Q: The target is an SRPBCC family protein from Bacteroidota: MKKSSSTTLPLNAVIPTQKTRKYKEIRITQTSEVINVSAVTLWQIVSDFENVGQWTSTLKRSTGAGKPEFEGASVSERVCHTNIKGYDHIHEKLTMYNEANKELAYKVTKGLPRFVLLASNHWTVHEVGANQSIIKMEATTRLTRFMGFLFGSRMKKTALKALKTVLEELKVYAETGEVAEAKKVQMRKLRKSA

The starting minibinder is: SSEEDEREKRLLVRLILAEVRANRDLGVLEAFVEGVQRFKAAEEELDEEERRAIRIFAAAFRVAAPYVKDEALRRIMEELAQ

Folding the sequences together gives this model.
Amino acid sequence: MKKSSSTTLPLNAVIPTQKTRKYKEIRITQTSEVINVSAVTLWQIVSDFENVGQWTSTLKRSTGAGKPEFEGASVSERVCHTNIKGYDHIHEKLTMYNEANKELAYKVTKGLPRFVLLASNHWTVHEVGANQSIIKMEATTRLTRFMGFLFGSRMKKTALKALKTVLEELKVYAETGEVAEAKKVQMRKLRKSA
Amino acid sequence: SSEEDEREKRLLVRLILAEVRANRDLGVLEAFVEGVQRFKAAEEELDEEERRAIRIFAAAFRVAAPYVKDEALRRIMEELAQ
């Protein structure tokens, strides 16, 4: 809640002449529930970079691209087909891939609105017991000041919901070998509209 | 480019109309309107990218305003679209 002497700052107070950042940054971190598979098994799923669209309903599909640039990775890039009209081909490129540490990072290289200055993700798989693992997903987004001021809170909420959905669907897929119900429904709809 | 401007405008219209159609709470739309008002009032301090973004957002208001039931809010959106 607001402090007694403080309110929402006016825009002119937010834009000082010399030291105002030209962007707003949104950072979120989500960690999965315990997933009842080994860290090796979980890593094999998430490190299969080009096939993320097979198990999450946050995408229609995905395809691989580019030549391998990191040891152990079969591709360097992917194209994610989203559910967002006008922005339904998002190109992503690996910026880190470490098989031994079971971590990867990637950034969007093409397909977002111009007001999104940076979008990157960092995923780390951890062993927490015999056949028990977790994954941590960190997302960073930079927006132009105007859009960050207007949409920052909403975009943070939307991104958080998307990460939670991905983590829930990953758990189902990893533990059962079957995609989550929402993904099955999506796949049926996509076949009918093809 | 003008194609990119139009694509971004269409995205903003969809976002605004989603708030209007939800019929849950106009607070988000009021915040958009207030934000555009504030940035337009500070126009001399904005760079060209910010001015372009404001123009596109204001154009989105022109498309979305007819669907806003609150007359005071609709009128402000129409004024900002000028």
């Amino acid at each position: 809640m607001k402090k007694s002497s403080s309110t929402t700052l006016p825009l002119n107070a937010v834009i000082p002449t010399q030291k105002t950042r030209k962007y707003k940054e949104i950072r979120i971190t989500q960690t999965s529930e315990v997933i009842n598979v080994s860290a090796v098994t979980l890593w094999q799923i998430v490190s299969d970079f080009e096939n993320v669209g097979q198990w999450t309903s946050t995408l229609k599909r995905s395809t691989g691209a580019g030549k391998p640039e990191f040891e152990g990775a079969s591709v360097s890039e992917r194209v994610c087909h989203t559910n967002i009209k006008g922005y339904d081909h998002i190109h992503e490129k690996l910026t880190m891939y470490n098989e031994a540490n079971k971590e990867l990072a990637y950034k969007v290289t093409k397909g977002l609105p111009r007001f999104v200055l940076l979008a990157s993700n960092h995923w780390t798989v951890h062993e927490v017991g015999a056949n028990q693992s977790i994954i941590k997903m960190e997302a960073t987004t930079r927006l132009t000041r105007f859009m960050g001021f207007l949409f920052g809170s909403r975009m943070k909420k939307t991104a958080l919901k998307a990460l939670k959905t991905v983590l829930e669907e990953l758990k189902v897929y990893a533990e059962t070998g079957e995609v989550a119900e929402a993904k099955k429904v999506q796949m049926r709809k996509l076949r009918k509209s093809a | 480019s003008s194609e990119e401007d139009e694509r971004e405008k269409r995205l903003l219209v969809r976002l605004i109309l989603a708030e209007v159609r939800a019929n849950r709470d106009l607070g988000v739309l009021e915040a958009f309107v207030e934000g555009v008002q504030r940035f337009k009032a500070a126009e001399e301090e904005l760079d060209e990218e910010e001015r372009r973004a404001i123009r596109i957002f204001a154009a989105a208001f022109r498309v979305a305003a007819p669907y806003v039931k609150d007359e005071a809010l609709r009128r402000i959106m129409e004024e900002l679209a000028q």

A: All structures and binding effects here are computed, and none has been checked by experiment.

Q: The first round combines F32R, F39W and I54V. Binder Phe32 touches target Phe151, binder Phe39 meets target Phe146 and Phe149, and binder Ile54 meets target Phe146. Does binding get worse or better?

A: Much better, most likely, and this becomes the working design. Arg32 keeps its contact and hydrogen-bonds to target Leu150's backbone. Trp39 lies against target Ile15, Arg145 and Phe146, which Val54 also touches. Broader coverage may help, but no substitution can be credited alone.

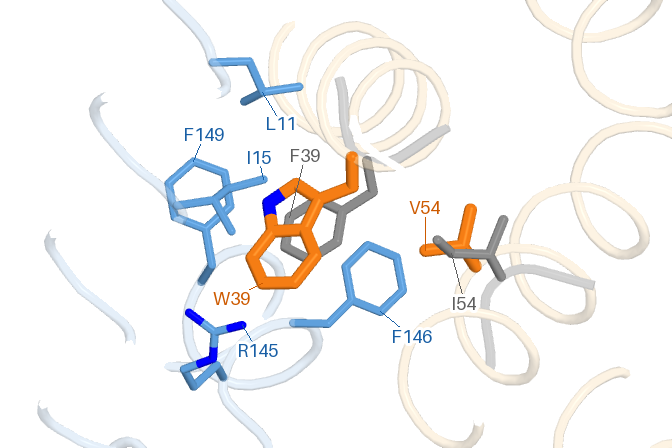
F39W and I54V, with old side chains gray, new ones orange, and target residues including Arg145 and Phe146 blue. Only one of the repeated predictions is pictured each time, with dashes for its possible hydrogen bonds; some don't hold up in repeat predictions, and the text doesn't count them.

Q: Does W39L, replacing that tryptophan against target Ile15, Arg145 and Phe146, make a weaker binder?

A: No, predicted binding is about unchanged, and Trp39 stays. Leucine still reaches target Ile15 and Phe146, so a smaller hydrophobic group seems sufficient.

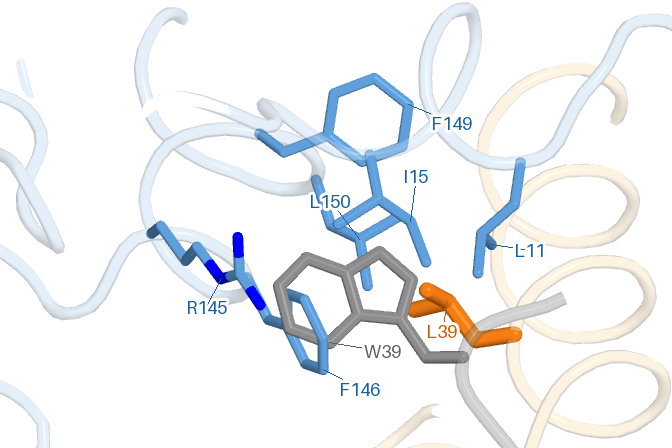
W39L beside target Ile15, Arg145 and Phe146.

Q: Binder Phe57 nestles among target Phe146, Met147, Leu150 and Phe151. Would you expect F57Y to destabilise the complex?

A: No, stability likely stays similar, and Phe57 is kept. Tyrosine retains all but the Phe151 contact, suggesting either ring suits this greasy patch.

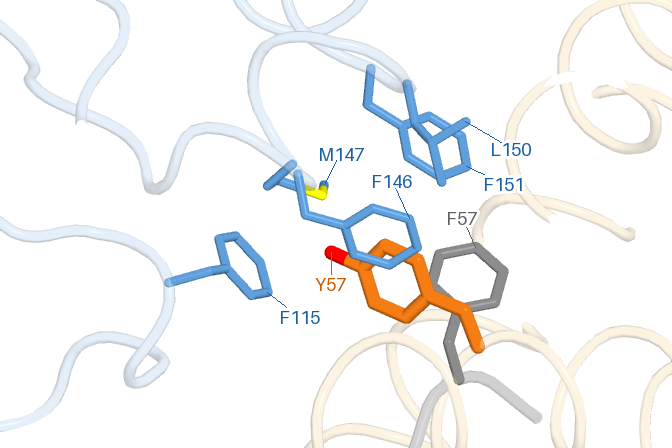
F57Y among target Phe146, Met147, Leu150 and Phe151.

Q: Binder Asp5 forms a salt bridge with target Arg114, and binder Glu19 grazes target Phe151. Do D5Y and E19M, together with F57Y, strengthen, weaken or preserve binding?

A: They weaken it greatly, by this estimate, leaving no reliable bound arrangement. Since F57Y alone is tolerated, suspicion falls on replacing the acids, or on the combination.

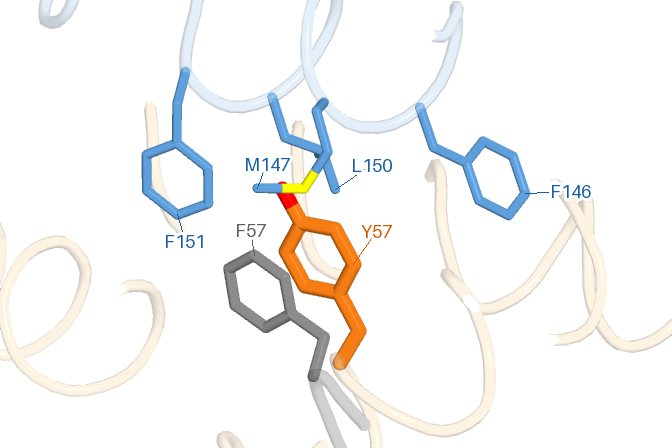
F57Y near target Phe146, Met147 and Leu150.

Q: Binder Leu15 touches target Phe151, binder Arg38 meets target Thr8 and Leu9, and binder Trp39 covers target Phe146. Does the L15F, R38M, W39D variant retain less affinity than the working design?

A: Yes, far less is predicted, and its placement is uncertain. Aspartate against a hydrophobic surface is a plausible cause, though not isolated.

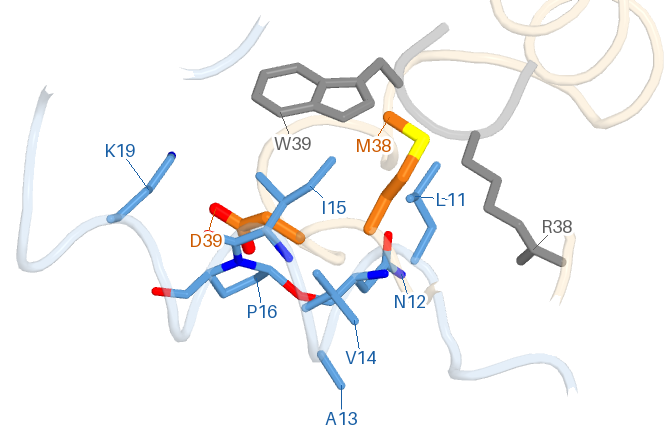
W39D and R38M, laid onto the earlier pose, near target Leu11 and Ile15.

Q: Binder Arg52 sits near the similarly charged target Arg114. Is binding worse or better with R52Y?

A: Much worse, most likely. Tyrosine removes the apparent repulsion, rests against Arg114 and hydrogen-bonds to it. Although binder Trp39 leaves target Ile15, the contacts do not readily explain the drop.

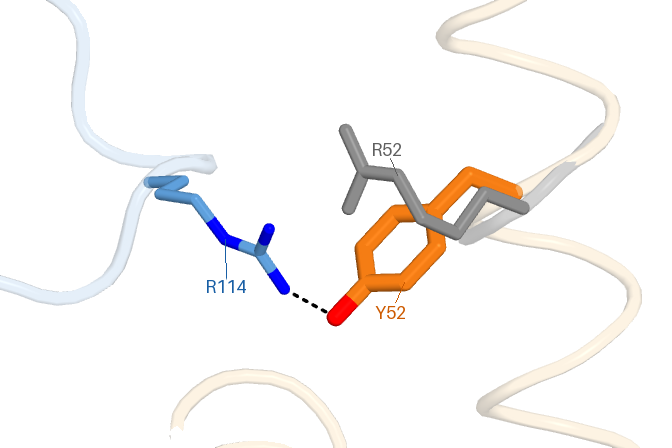
R52Y beside target Arg114.

Q: Binder Asp5 pairs with target Arg114, while binder Glu19 and Ala53 border target Phe151 and Phe146 respectively. Do D5Q, E19K and A53D make a weaker binder?

A: Yes, much weaker in the prediction, and the binder shifts. Gln5 loses the salt bridge, and Lys19 approaches positive target Arg154. Asp53 hydrogen-bonds to target Thr144 but puts charge against Phe146 and Met147. Any of these could hurt.

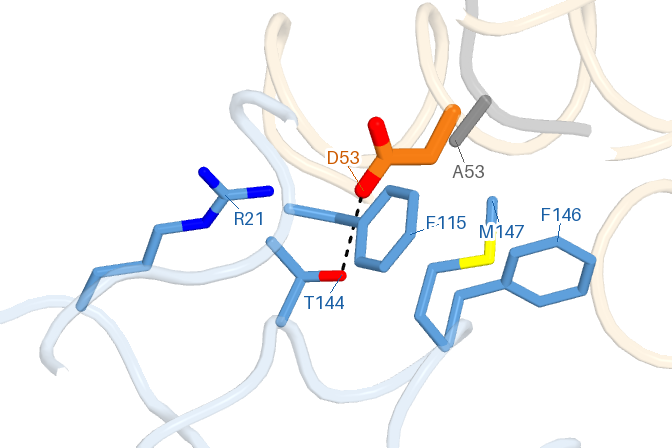
A53D near target Thr144, Phe146 and Met147.

Q: Glu50, in the binder's third helix, forms a salt bridge with target Arg145. Would E50D destabilise the complex?

A: No, the complex is likely stabilised, and E50D joins the working design. Asp50 hydrogen-bonds to the backbone of target Arg145 and Phe146; the shorter acid may suit amide groups exposed where that helix begins. The binder shifts, and its Glu49 pairs with target Arg114 in place of its Asp5 and Glu8.

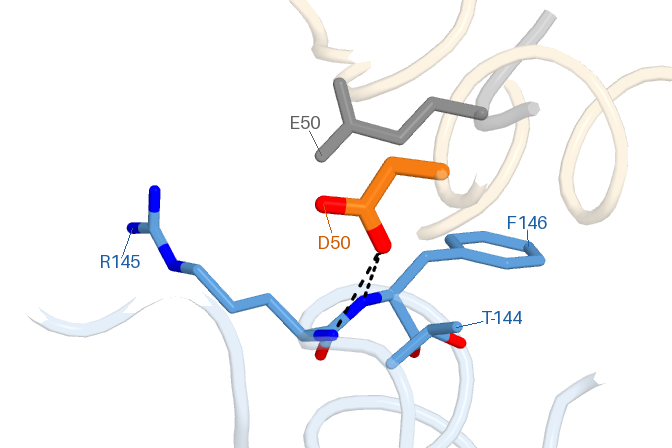
E50D beside target Thr144, Arg145 and Phe146.

Q: Binder Glu8 and Leu11 both contact target Tyr87 and Phe115, while binder Trp39 now covers target Arg145, Phe146 and Phe149. What is your best estimate for E8V, L11Y and W39D?

A: Binding weakens sharply, by this estimate, with no dependable pose. Charge at position 39 is again suspect, but the other substitutions may contribute.

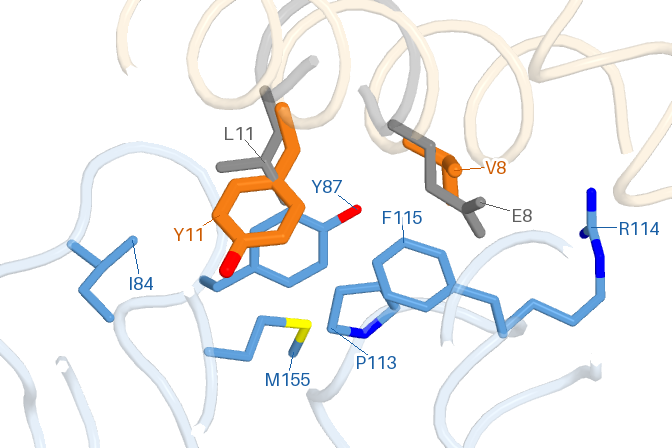
E8V and L11Y near target Tyr87, Arg114 and Phe115.

Q: Binder Leu11 touches target Tyr87 and Phe115, binder Leu15 meets target Phe151 and Arg154, and binder Glu49 pairs with target Arg114. Do L11E, L15Q and E49K leave less affinity?

A: Yes, much less is expected, and no clear docking emerges. Polar replacements probably spoil the leucines' packing, while lysine may repel Arg114.

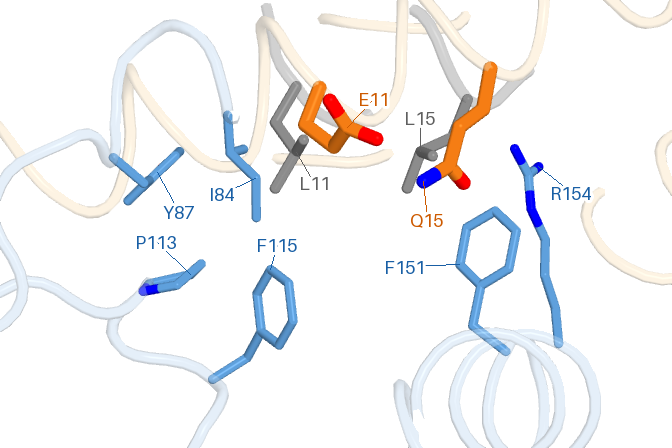
L15Q and L11E, laid onto the earlier pose, near target Tyr87 and Phe151.

Q: Binder Glu8 contacts target Tyr87 and the Pro113 to Phe115 loop. Binder Ala31 skims target Leu150, and binder Ala42 has no lasting contact. Is binding worse or better with E8D, A31R and A42R?

A: Better, most likely, and all three are carried forward. Asp8 hydrogen-bonds to target Tyr87 and Arg114's backbone, and binder Leu12 gains target Phe115. Neither new arginine adds contacts, which hints at Asp8 without isolating it.

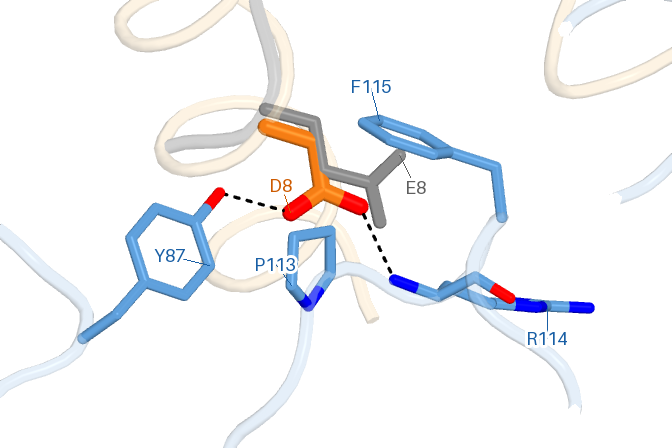
E8D beside target Tyr87, Pro113, Arg114 and Phe115.

Q: Binder Glu49 still pairs with target Arg114. Does E49I make a weaker binder?

A: Yes, far weaker, as modelled. Isoleucine touches target Leu117 and Thr144 instead. Losing negative charge in this area may matter more than losing that particular bridge.

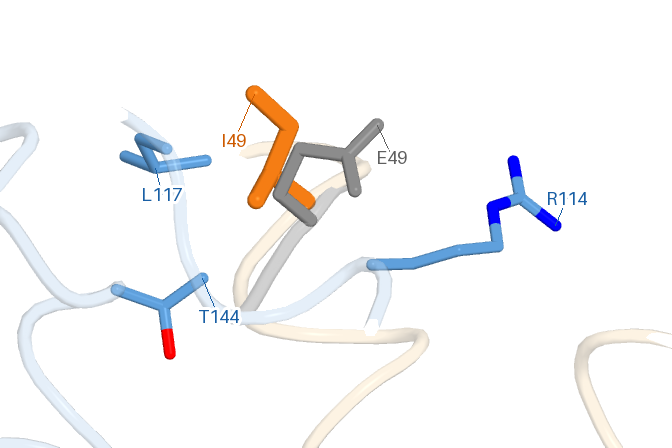
E49I near target Arg114, Leu117 and Thr144.

Q: Binder Ala18 and Asp47 brush target Arg154 and Lys22 respectively, and binder Phe57 sits in the patch around target Phe146. Would A18E, D47Y and F57R destabilise the complex?

A: Yes, it is likely destabilised. Glu18 finds no steady partner, Tyr47 leans on target Lys22, and Arg57 loses target Met147 and Phe151. Charge in that hydrophobic patch may be responsible, though it is not tested alone.

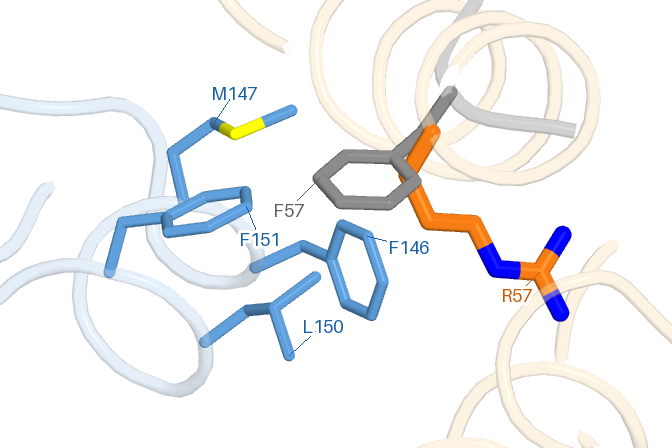
F57R among target Phe146, Met147, Leu150 and Phe151.

Q: Binder Asp8 hydrogen-bonds to target Tyr87 and Arg114's backbone. Does D8W strengthen, weaken or preserve binding?

A: It weakens binding greatly, by this estimate. Tryptophan touches target Phe115 and Met147 and has a backbone hydrogen bond with Tyr87, but the Arg114 bond disappears, as does binder Glu4's salt bridge. A bulky, uncharged ring probably suits this loop poorly.

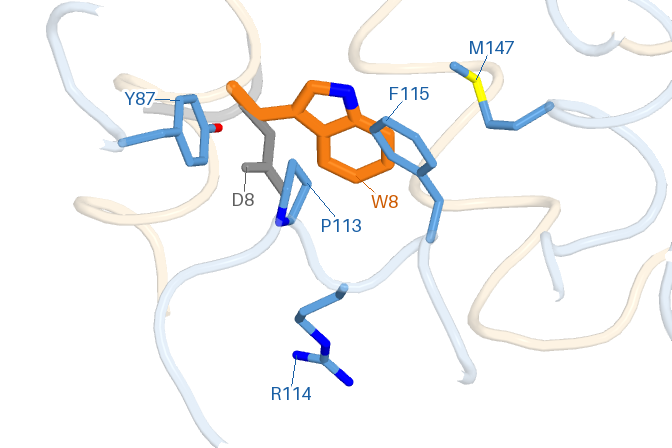
D8W near target Tyr87, Phe115 and Met147.

Q: Binder Arg7 lies along target Gly86 and Tyr87 and hydrogen-bonds to Leu112's backbone. Does R7L retain less affinity?

A: No, predicted affinity is about the same, and Arg7 stays. Leucine keeps only a backbone hydrogen bond with target Tyr87, suggesting the arginine side chain adds little.

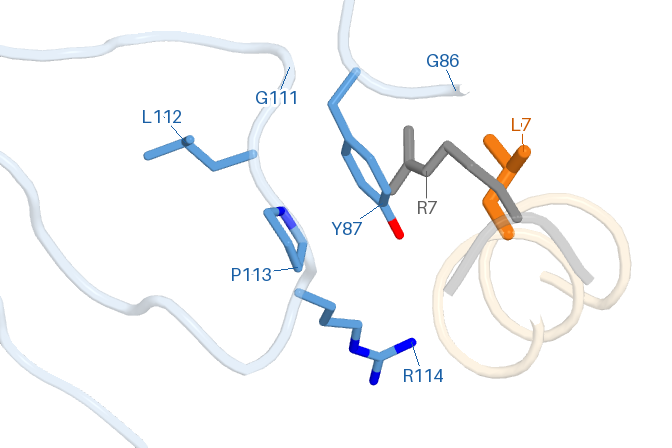
R7L beside target Gly86, Tyr87 and Leu112.

Q: Is binding worse or better with E49D, which shortens the acid paired with target Arg114?

A: Most likely neither, so Glu49 remains. Aspartate loses the bridge and merely grazes target Leu117 and Thr144. Binder Asp5 picks up Arg114 as binder Glu4 and Glu48 release it. Nearby negative charge appears sufficient.

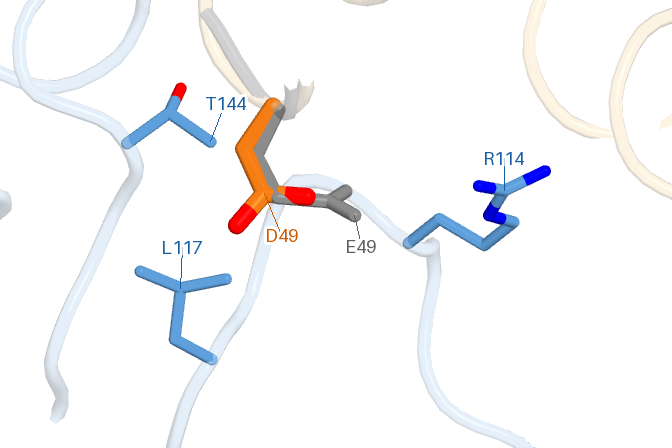
E49D near target Arg114, Leu117 and Thr144.

Q: Does D8Q, replacing the acid bonded to target Tyr87 and Arg114's backbone, make a weaker binder?

A: Yes, weaker by prediction. Glutamine still contacts both, but bonds to target Phe115's backbone instead of Arg114's, and binder Glu4 loses its salt bridge. A short acid seems to fit better.

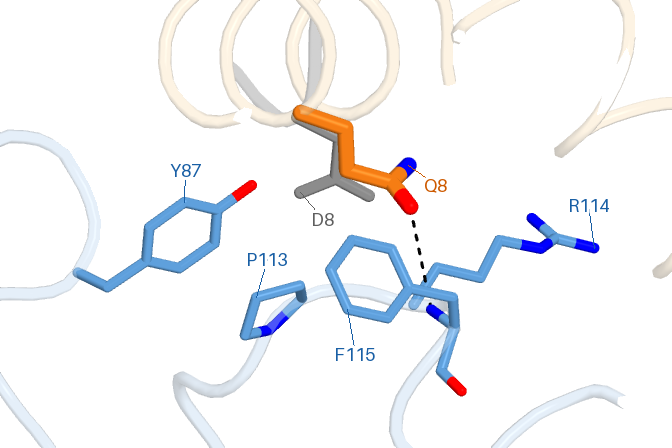
D8Q beside target Tyr87, Arg114 and Phe115.

Q: Which design comes out best overall?

A: The one carrying E8D, A31R, F32R, F39W, A42R, E50D and I54V, predicted to bind far better than the start: SSEEDERDKRLLVRLILAEVRANRDLGVLERRVEGVQRWKAREEELDEEDRRAVRIFAAAFRVAAPYVKDEALRRIMEELAQ

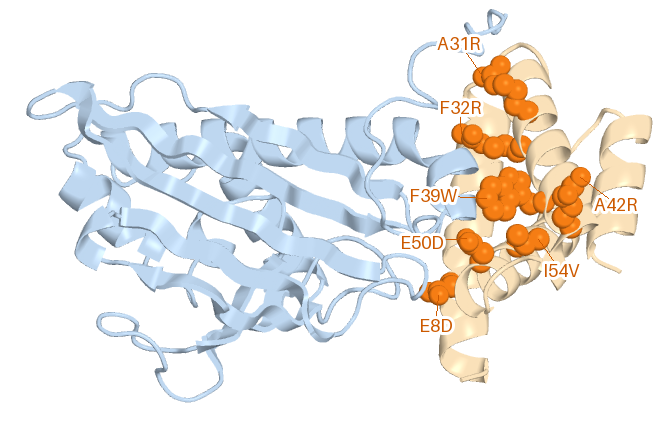
The final complex, with the target pale blue, the binder pale orange and substituted side chains as orange spheres.

Q: What does this target want from a binder?

A: The predictions favor hydrophobic cover for target Phe146 and its neighbours through Phe151: tryptophan or leucine at binder position 39 and an aromatic ring at 57, supported by binder Val36, Ala53 and Val54. On the binder's first helix, Leu11, Leu12 and Leu15 extend that cover across target Tyr87, Phe115 and Phe151.

At the edges, they favor aspartates at binder positions 8 and 50 for bonding to the target backbone, and either acid at 49. Binder Arg32 adds another backbone bond, and Arg52 is preferred over tyrosine for unclear reasons. They disfavor larger neutral residues at 8 and isoleucine at 49. Charged or polar groups at 11, 15, 39 and 53, or arginine at 57, also look risky, although that evidence comes only from combined substitutions.